Designing an antibody Fv against a DUF5348 protein

A leucine on a strand of the target lay where the antibody's heavy and light chains met, touched by both. That target was a DUF5348 domain-containing protein from Eubacteriales.

Target sequence: MKLGLCAEDAVTHNLTVVWTGLDAGELKEGEQLEIQVAGHWIEVELERDPDGGWSWRDLETGWSLKRTDVAPVSVRKIDA

Starting antibody: VH: QITLKESGPTLVKPTQTLTLTCTFSGFSLKSSDDHDSWIRQPPGKALEWLASIFGNNLKIYNPSLKSRLTVTKDTSKNQVVLTMTNMDPVDTATYYCARMLGREQKYWGQGTLVTVSS VL: DIQMTQSPSSLSTSVGDRVTITCRASQDIEDFLAWYQQKPGKAPKLLIYDASGLQSGVASRFSGSGSGTDFTFTISSLQPEDVATYFCQQVYSFTTTFGQGTKLEIK

Co-folded model of the target and the binder:
Amino acid sequence: MKLGLCAEDAVTHNLTVVWTGLDAGELKEGEQLEIQVAGHWIEVELERDPDGGWSWRDLETGWSLKRTDVAPVSVRKIDA
Amino acid sequence: QITLKESGPTLVKPTQTLTLTCTFSGFSLKSSDDHDSWIRQPPGKALEWLASIFGNNLKIYNPSLKSRLTVTKDTSKNQVVLTMTNMDPVDTATYYCARMLGREQKYWGQGTLVTVSS
Amino acid sequence: DIQMTQSPSSLSTSVGDRVTITCRASQDIEDFLAWYQQKPGKAPKLLIYDASGLQSGVASRFSGSGSGTDFTFTISSLQPEDVATYFCQQVYSFTTTFGQGTKLEIK
Repeated sequence: MKLGLCAEDAVTHNLTVVWTGLDAGELKEGEQLEIQVAGHWIEVELERDPDGGWSWRDLETGWSLKRTDVAPVSVRKIDA
Repeated sequence: QITLKESGPTLVKPTQTLTLTCTFSGFSLKSSDDHDSWIRQPPGKALEWLASIFGNNLKIYNPSLKSRLTVTKDTSKNQVVLTMTNMDPVDTATYYCARMLGREQKYWGQGTLVTVSS
Repeated sequence: DIQMTQSPSSLSTSVGDRVTITCRASQDIEDFLAWYQQKPGKAPKLLIYDASGLQSGVASRFSGSGSGTDFTFTISSLQPEDVATYFCQQVYSFTTTFGQGTKLEIK
């Protein structure tokens, strides 16, 4: 399972992931993946906030988590 | 063409803090595509990775040395700085900085020998 | 940490011979392995990326293969300029590690 670490890019302020194997990529609004919170993987969708920030919408509950409240965060792709 | 140069002291006394600067020249395509590393090599021994700093400002340290290491990046000066505290004679090594663009291209500095001696 | 174990630690062989060096990872690292050449007093030079990808400008006599835990680096016909120490590096984990190296000499 390919794991990633997600953080805001210091220059562009876009949300990026460094994956195992040291690849990097920019996440886009609406992208779905799993994030690890308190030792548990949850399925989320990346949202662009009205103020220009980012949030994770929990796909099961509908709650949104501010990126800054859970950063840095481990991520992984949802298995197809 | 990207070039890298390590600078800093070549002689350090035990217990002192080492500060090394890697200065980049040339063109960088994207900050998120770059990551920079510090690697050392004691004379006649294997390479040992020390720390990496990624374009998203994520910093990863060698776990055995984490308490002694700090890496920072100043994009306005095109510099990456390594600080290593409490130097000991066993830390005598050639210190390299390196930049990777994706997984296929890696650029190394010439290296700087740091001797730790009383 | 993922440990990389190289074999052999040193090798002495003749010009024109086939050279084989192995690396074994302590866990599955897929193909995220690089091979480097280092000559005395010089920085390492990347030869092989992704276990088998030949870096631009590297002679075709160099090759790599393997995936998972067992990896092989090959020089198909040893040349005098290939005298060096060779290292593998796993880049699967964020805490990247190097093999201990294989010193290659010509007898």

Every structure and outcome here came from computational prediction and assessment of the interface, not from measurement. Numbering runs sequentially along each chain, rather than by an antibody convention.

The leucine, target L22, initially met heavy-chain H35 and F54 and light-chain V91. The site also took in target G4, L5, A7 and the stretch from V18 to D23. Each candidate was made from, and compared with, the best design so far, which we will call the parent sequence.

Candidate 1 combined heavy-chain F54M and R103Y. F54, in CDR-H2, had rested on target V18 and L22, while R103, in CDR-H3, had formed a salt bridge with target D23. Per the model, the pair probably impaired recognition of the target, and it was dropped. No reliable pose emerged, but losing either the aromatic packing or the charge pair could have been responsible.

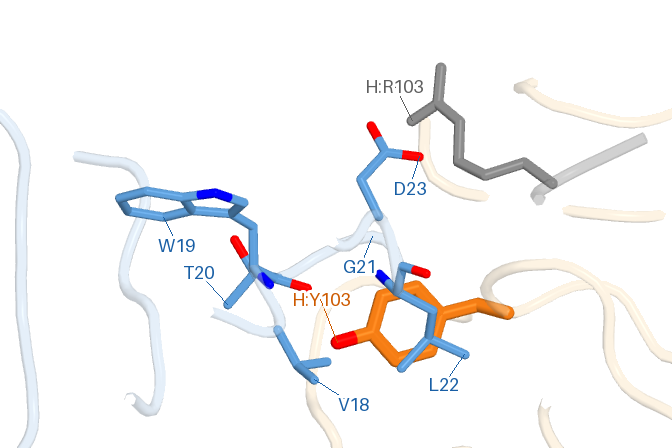
Heavy-chain R103Y is overlaid on the parent's pose beside target V18 through D23, with the old side chain gray, the new one orange and the target blue. Each close-up shows one of several predicted models, with close polar atoms joined by dashes; only those that persist from model to model count as bonds in the text.

Candidate 2 paired heavy-chain H35E, in CDR-H1, with heavy-chain R103T. The histidine had leaned on target L22 and the arginine on target D23. Predicted affinity after these mutations was reduced, so the parent sequence stayed. The new contacts were uncertain. Threonine could not have supplied arginine's reach or charge, though its effect was not separated from the glutamate's.

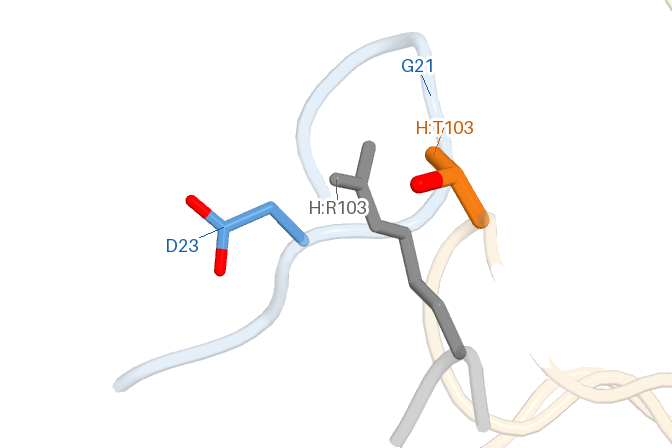
Heavy-chain R103T is shown with target G21 and D23.

Candidate 3 carried heavy-chain D33G alone, at a CDR-H1 position with no consistent target contact. The sequence containing it was predicted to bind more tightly and became the parent sequence. The glycine grazed target V18, L22 and A24. Heavy-chain L58 gained packing on target A7, and heavy-chain I60 on target L5, although the salt bridge to target D23 was lost. Removing a charged side chain may have let the loop settle against this nonpolar surface.

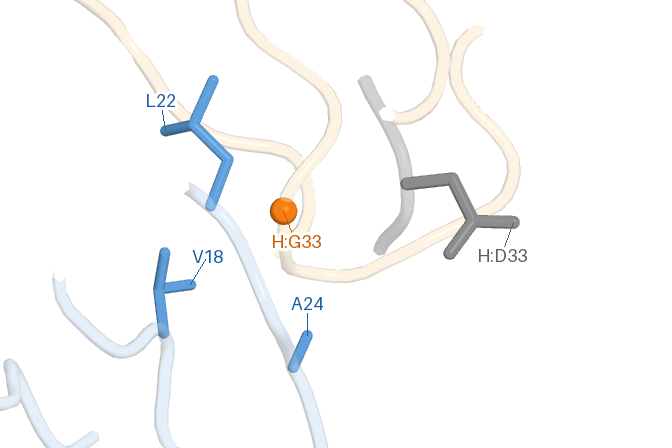
Heavy-chain D33G appears near target V18, L22 and A24, with the old binder overlaid on the new pose.

Candidate 4 introduced heavy-chain S32T and M100P. S32, in CDR-H1, had brushed target T16, V18 and A24, while M100, in CDR-H3, had made no lasting contact. Given these mutations, the model expected diminished binding, and neither was kept. The antibody could not be placed with confidence. Proline may have distorted CDR-H3, or the branched threonine may have crowded CDR-H1.

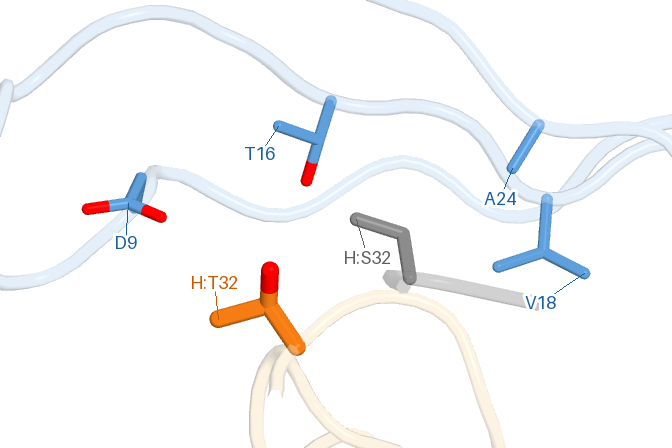
Heavy-chain S32T is overlaid on the parent's pose near target D9, T16, V18 and A24.

Candidate 5 joined heavy-chain G33W to light-chain F94M. G33 had lain lightly against target V18, L22 and A24, and F94, in CDR-L3, had covered target G4, L5, V18, W19 and T20. Per the model, these mutations probably impaired recognition, and they were set aside. There was no dependable pose to inspect. Tryptophan may have been too bulky, and methionine may have replaced a flat ring poorly.

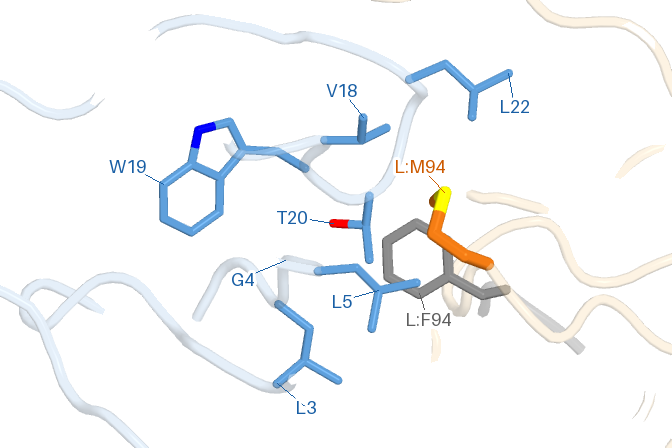
Light-chain F94M is shown among target L3, G4, L5, V18, W19, T20 and L22.

Candidate 6 combined heavy-chain G33W with light-chain F94N, replacing the same glancing glycine and broadly packed ring. Predicted affinity was greatly reduced, and the parent sequence stood. Again the pose was unresolved. Because this candidate differed from the previous one only at light-chain 94, it suggested that polar asparagine suited the hydrophobic patch less than methionine did, at least alongside the tryptophan.

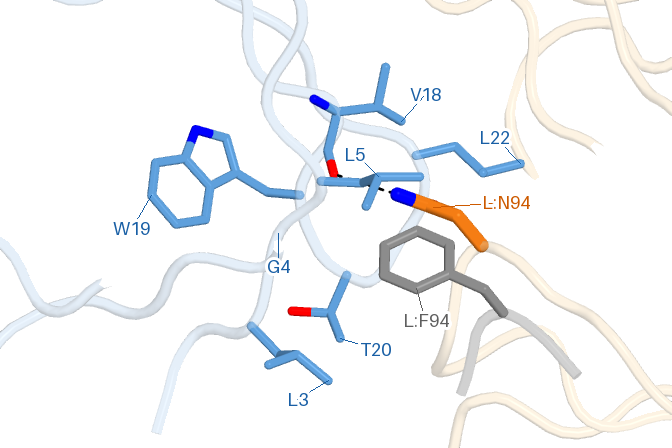
Light-chain F94N is shown among target L3, G4, L5, V18, W19, T20 and L22.

Candidate 7 carried heavy-chain N56E and light-chain E30R. N56, in CDR-H2, had skimmed target L5, A7, T16 and V18, while E30, in CDR-L1, had no regular target partner. This sequence was predicted to bind about as tightly as before and was not adopted. The pose shifted, with E56 packing against target V11 and making a backbone hydrogen bond to target D9, and R30 just reaching target D79. Heavy-chain N57 also bonded to the backbone of target E8. Apparently one arrangement had been traded for a comparable one.

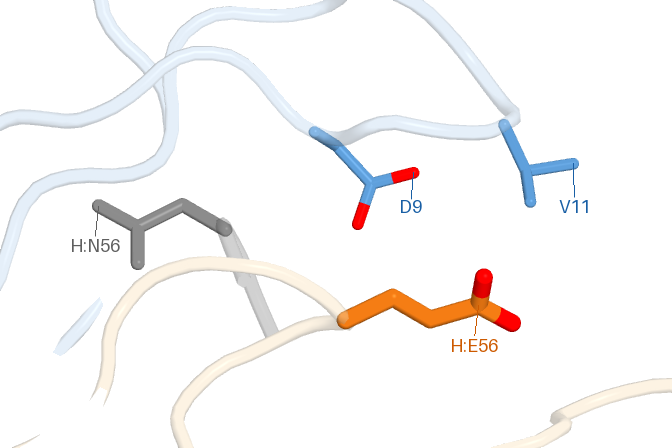
Heavy-chain N56E appears with target D9 and V11, with the old binder overlaid on the new pose.

Candidate 8 paired heavy-chain S32D with light-chain F32W. The serine had lightly touched target T16, V18 and A24, and the phenylalanine, in CDR-L1, had lain against target G21. Given this pair, the model expected sharply diminished binding, and it was discarded. No trustworthy pose showed why. Added charge near nonpolar residues, or a larger ring against the target's loop, could have contributed.

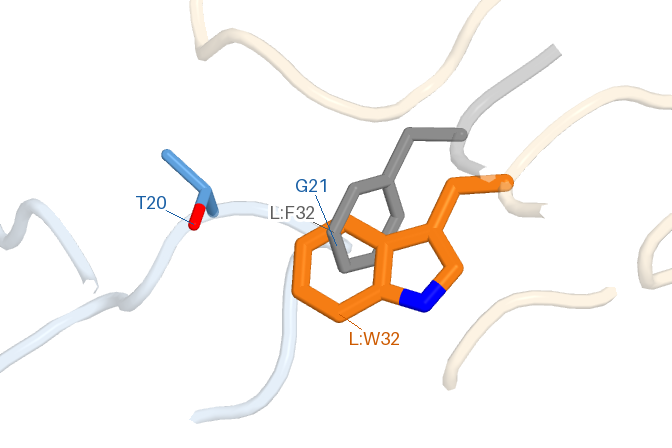
Light-chain F32W is shown beside target T20 and G21.

Candidate 9 made the single mutation light-chain Y92P, in CDR-L3, where the tyrosine had only brushed target M1 and T20. Per the model, it probably impaired recognition, so tyrosine stayed. The proline's contacts could not be assigned. In the starting design this position's backbone had hydrogen-bonded to that of target G21, and proline may have forced a loop shape unsuited to so close an approach.

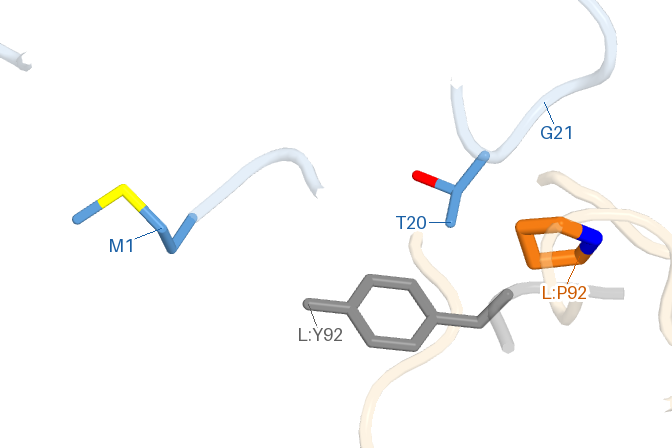
Light-chain Y92P is shown with target M1, T20 and G21.

Candidate 10 carried heavy-chain L58A, shortening a CDR-H2 side chain that had spanned target L5, C6 and A7. Predicted affinity was essentially unchanged, and the parent sequence was retained. Alanine kept only the packing on target L5, but heavy-chain N56 gained a hydrogen bond to that residue's backbone, and heavy-chain R103 settled against target L22. Those gains may have offset the smaller side chain.

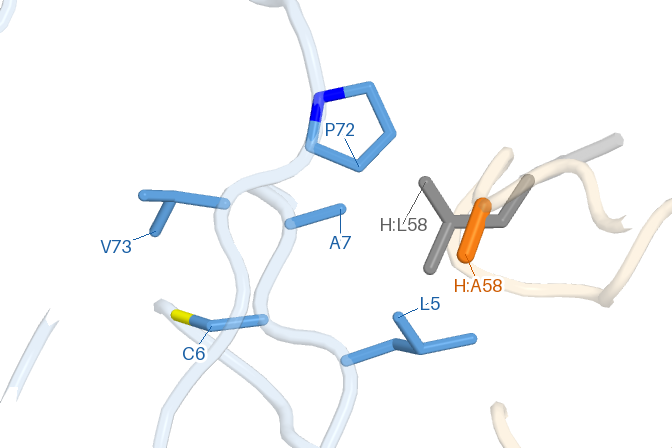
Heavy-chain L58A is shown with target L5, C6, A7, P72 and V73.

Candidate 11 combined heavy-chain L58I with light-chain E30D. The leucine had covered target L5, C6 and A7, while the glutamate had held no steady contact. The sequence containing both was predicted to bind more tightly and became the parent sequence. Isoleucine met the same target residues, aspartate likewise had no steady partner, and heavy-chain R103 regained its salt bridge with target D23. A subtle change in seating may have helped, but neither mutation could be credited alone.

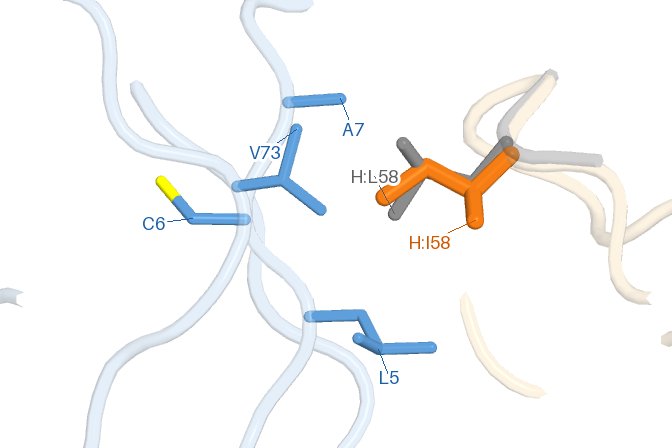
Heavy-chain L58I is shown with target L5, C6, A7 and V73.

Candidate 12 paired heavy-chain H35E with light-chain Q55A. H35 had rested on target L22, whereas Q55, in CDR-L2, had no stable target contact. Given these mutations, the model expected greatly improved binding, and both entered the parent sequence. E35 still met target L22, now joined by heavy-chain D34, while A55 formed no lasting contact. Heavy-chain F54 gained packing on target L5, and heavy-chain N56 on target V18. Heavy-chain I58 let go of target C6, and light-chain Y92 lost its backbone bond to target G21. The heavy-chain loops may have fitted more snugly. Yet H35E had also been in candidate 2, with a different partner and parent, so glutamate was no guarantee of a gain.

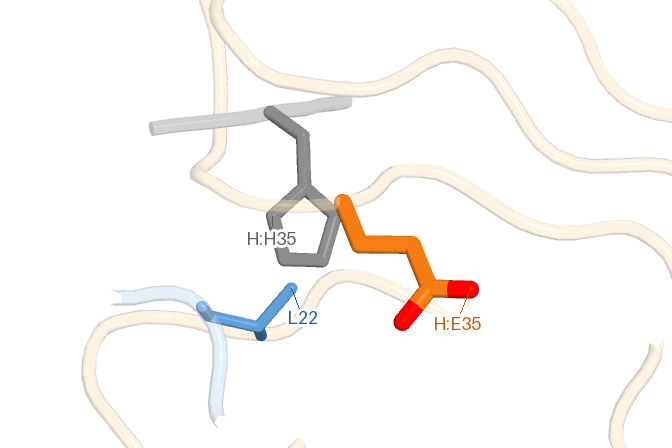
Heavy-chain H35E is shown beside target L22.

Candidate 13 introduced heavy-chain N56K and light-chain F32W. By now N56 was hydrogen-bonded to the backbone of target L5 and packed against target V18, while F32 covered target T20 and G21. Per the model, the pair probably impaired recognition severely, and it was dropped. No convincing pose was found. Both replacements were larger and may have crowded close contacts. F32W had now accompanied two steep predicted losses, though never on its own.

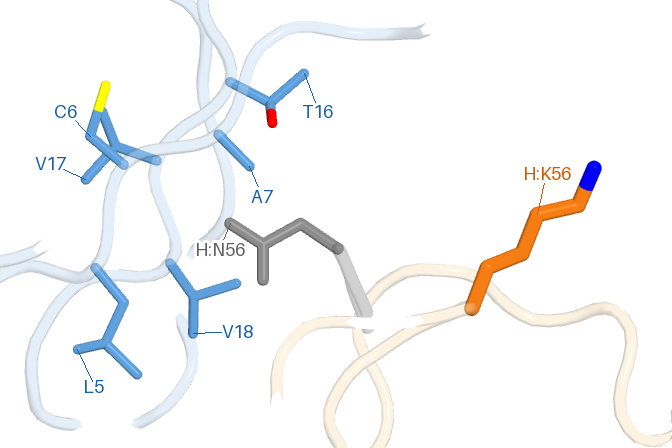
Heavy-chain N56K is overlaid on the parent's pose near target L5, C6, A7, T16, V17 and V18.

Candidate 14 carried heavy-chain I58F and light-chain F94I. I58 had contacted target L5, A7 and V73, and F94 had spread across target L3, G4, L5, V18 and W19. Predicted affinity was sharply reduced, and neither mutation was kept. The geometry remained uncertain. Since both positions stayed hydrophobic, shape probably mattered at one or both.

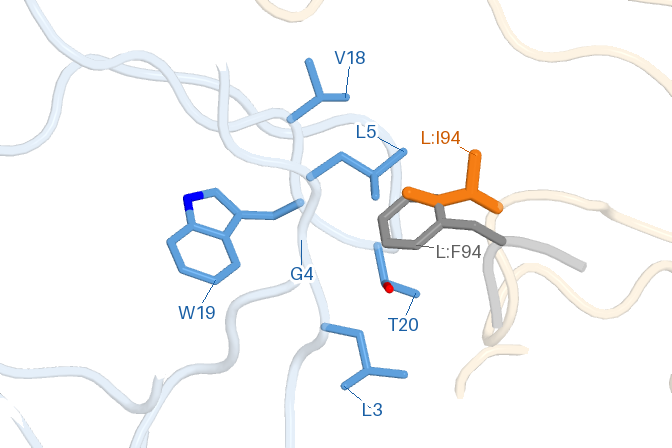
Light-chain F94I is shown among target L3, G4, L5, V18, W19 and T20.

Candidate 15 combined heavy-chain D34L, in CDR-H1, with heavy-chain G55E, in CDR-H2. D34 had pressed against target L22, and G55 had grazed target V18. This sequence was predicted to bind more loosely, so the parent sequence stayed. L34 still met target L22, and E55 brushed target V18 and A24. Elsewhere, the salt bridge to target D23 disappeared, and target T20 lost both its packing with light-chain F32 and its hydrogen bond with light-chain Y92. The cost seemed to lie in these indirect losses.

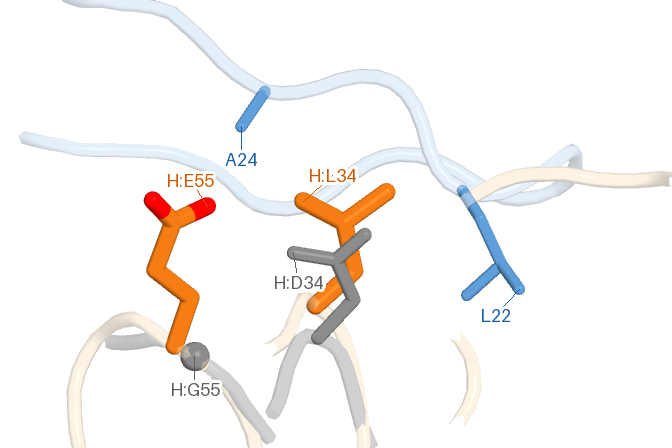
Heavy-chain D34L and G55E are shown with target L22 and A24.

Candidate 16 paired heavy-chain N56K and R103G. N56 had engaged the backbone of target L5 and leaned on target V18. R103 had hydrogen-bonded to the backbone of target G21 and paired with target D23. Given these mutations, the model expected greatly diminished binding, and they were not adopted. No reliable pose emerged, but glycine could not have made the salt bridge, and lysine may have been too long to replace asparagine.

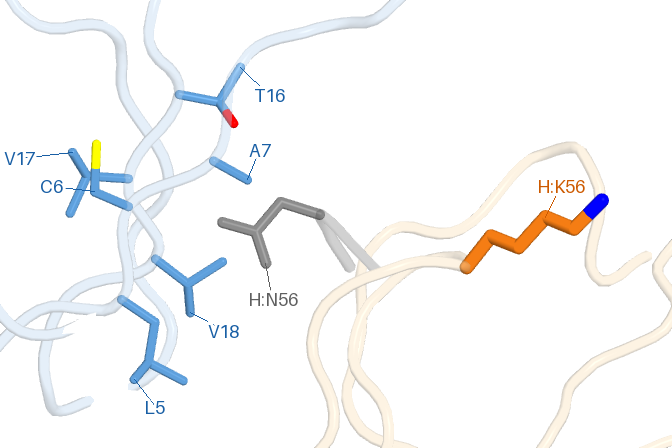
Heavy-chain N56K is overlaid on the parent's pose beside target L5, C6, A7, T16, V17 and V18.

The best design overall was candidate 12, carrying heavy-chain D33G, H35E and L58I with light-chain E30D and Q55A. It was predicted to bind far better than the starting antibody, with moderate confidence in its modelled interface.

Final antibody: VH: QITLKESGPTLVKPTQTLTLTCTFSGFSLKSSGDEDSWIRQPPGKALEWLASIFGNNIKIYNPSLKSRLTVTKDTSKNQVVLTMTNMDPVDTATYYCARMLGREQKYWGQGTLVTVSS VL: DIQMTQSPSSLSTSVGDRVTITCRASQDIDDFLAWYQQKPGKAPKLLIYDASGLASGVASRFSGSGSGTDFTFTISSLQPEDVATYFCQQVYSFTTTFGQGTKLEIK

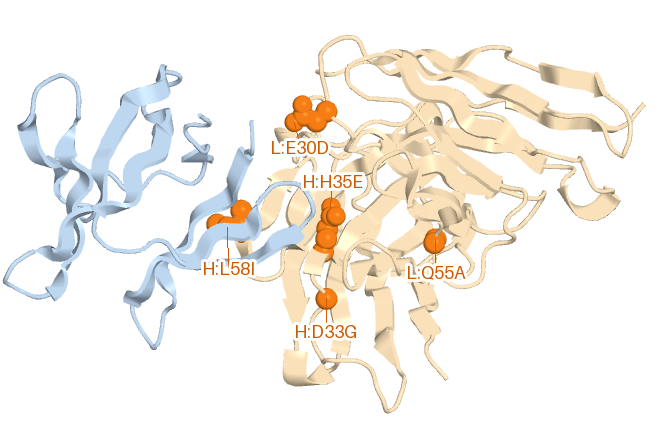
The whole final complex is shown with the target pale blue, the antibody pale orange and the side chains that differ from the start as orange spheres.

So what did this target want from a binder? The predictions favored closely fitted hydrophobic cover for target L5, V18 and their neighbors, supplied by phenylalanines at heavy-chain 54 and light-chain 94 and isoleucines at heavy-chain 58 and 60, although alanine was tolerated at 58. Target L22 sat among heavy-chain D34, E35, F54 and M100. Beside them, glycine at heavy-chain 33 was the only predicted gain traced to a single mutation.

Around that core, the predictions favored a long, positive arginine at heavy-chain 103 for target G21 and D23, a compact hydrogen-bonding asparagine at heavy-chain 56 for the backbone of target L5, and aromatic light-chain F32 and Y92 beside target T20. They disfavored proline at light-chain 92. With the caution owed to paired mutations, they also argued against replacing heavy-chain R103 or light-chain F94, against tryptophan at heavy-chain 33 or light-chain 32, and against lysine at heavy-chain 56.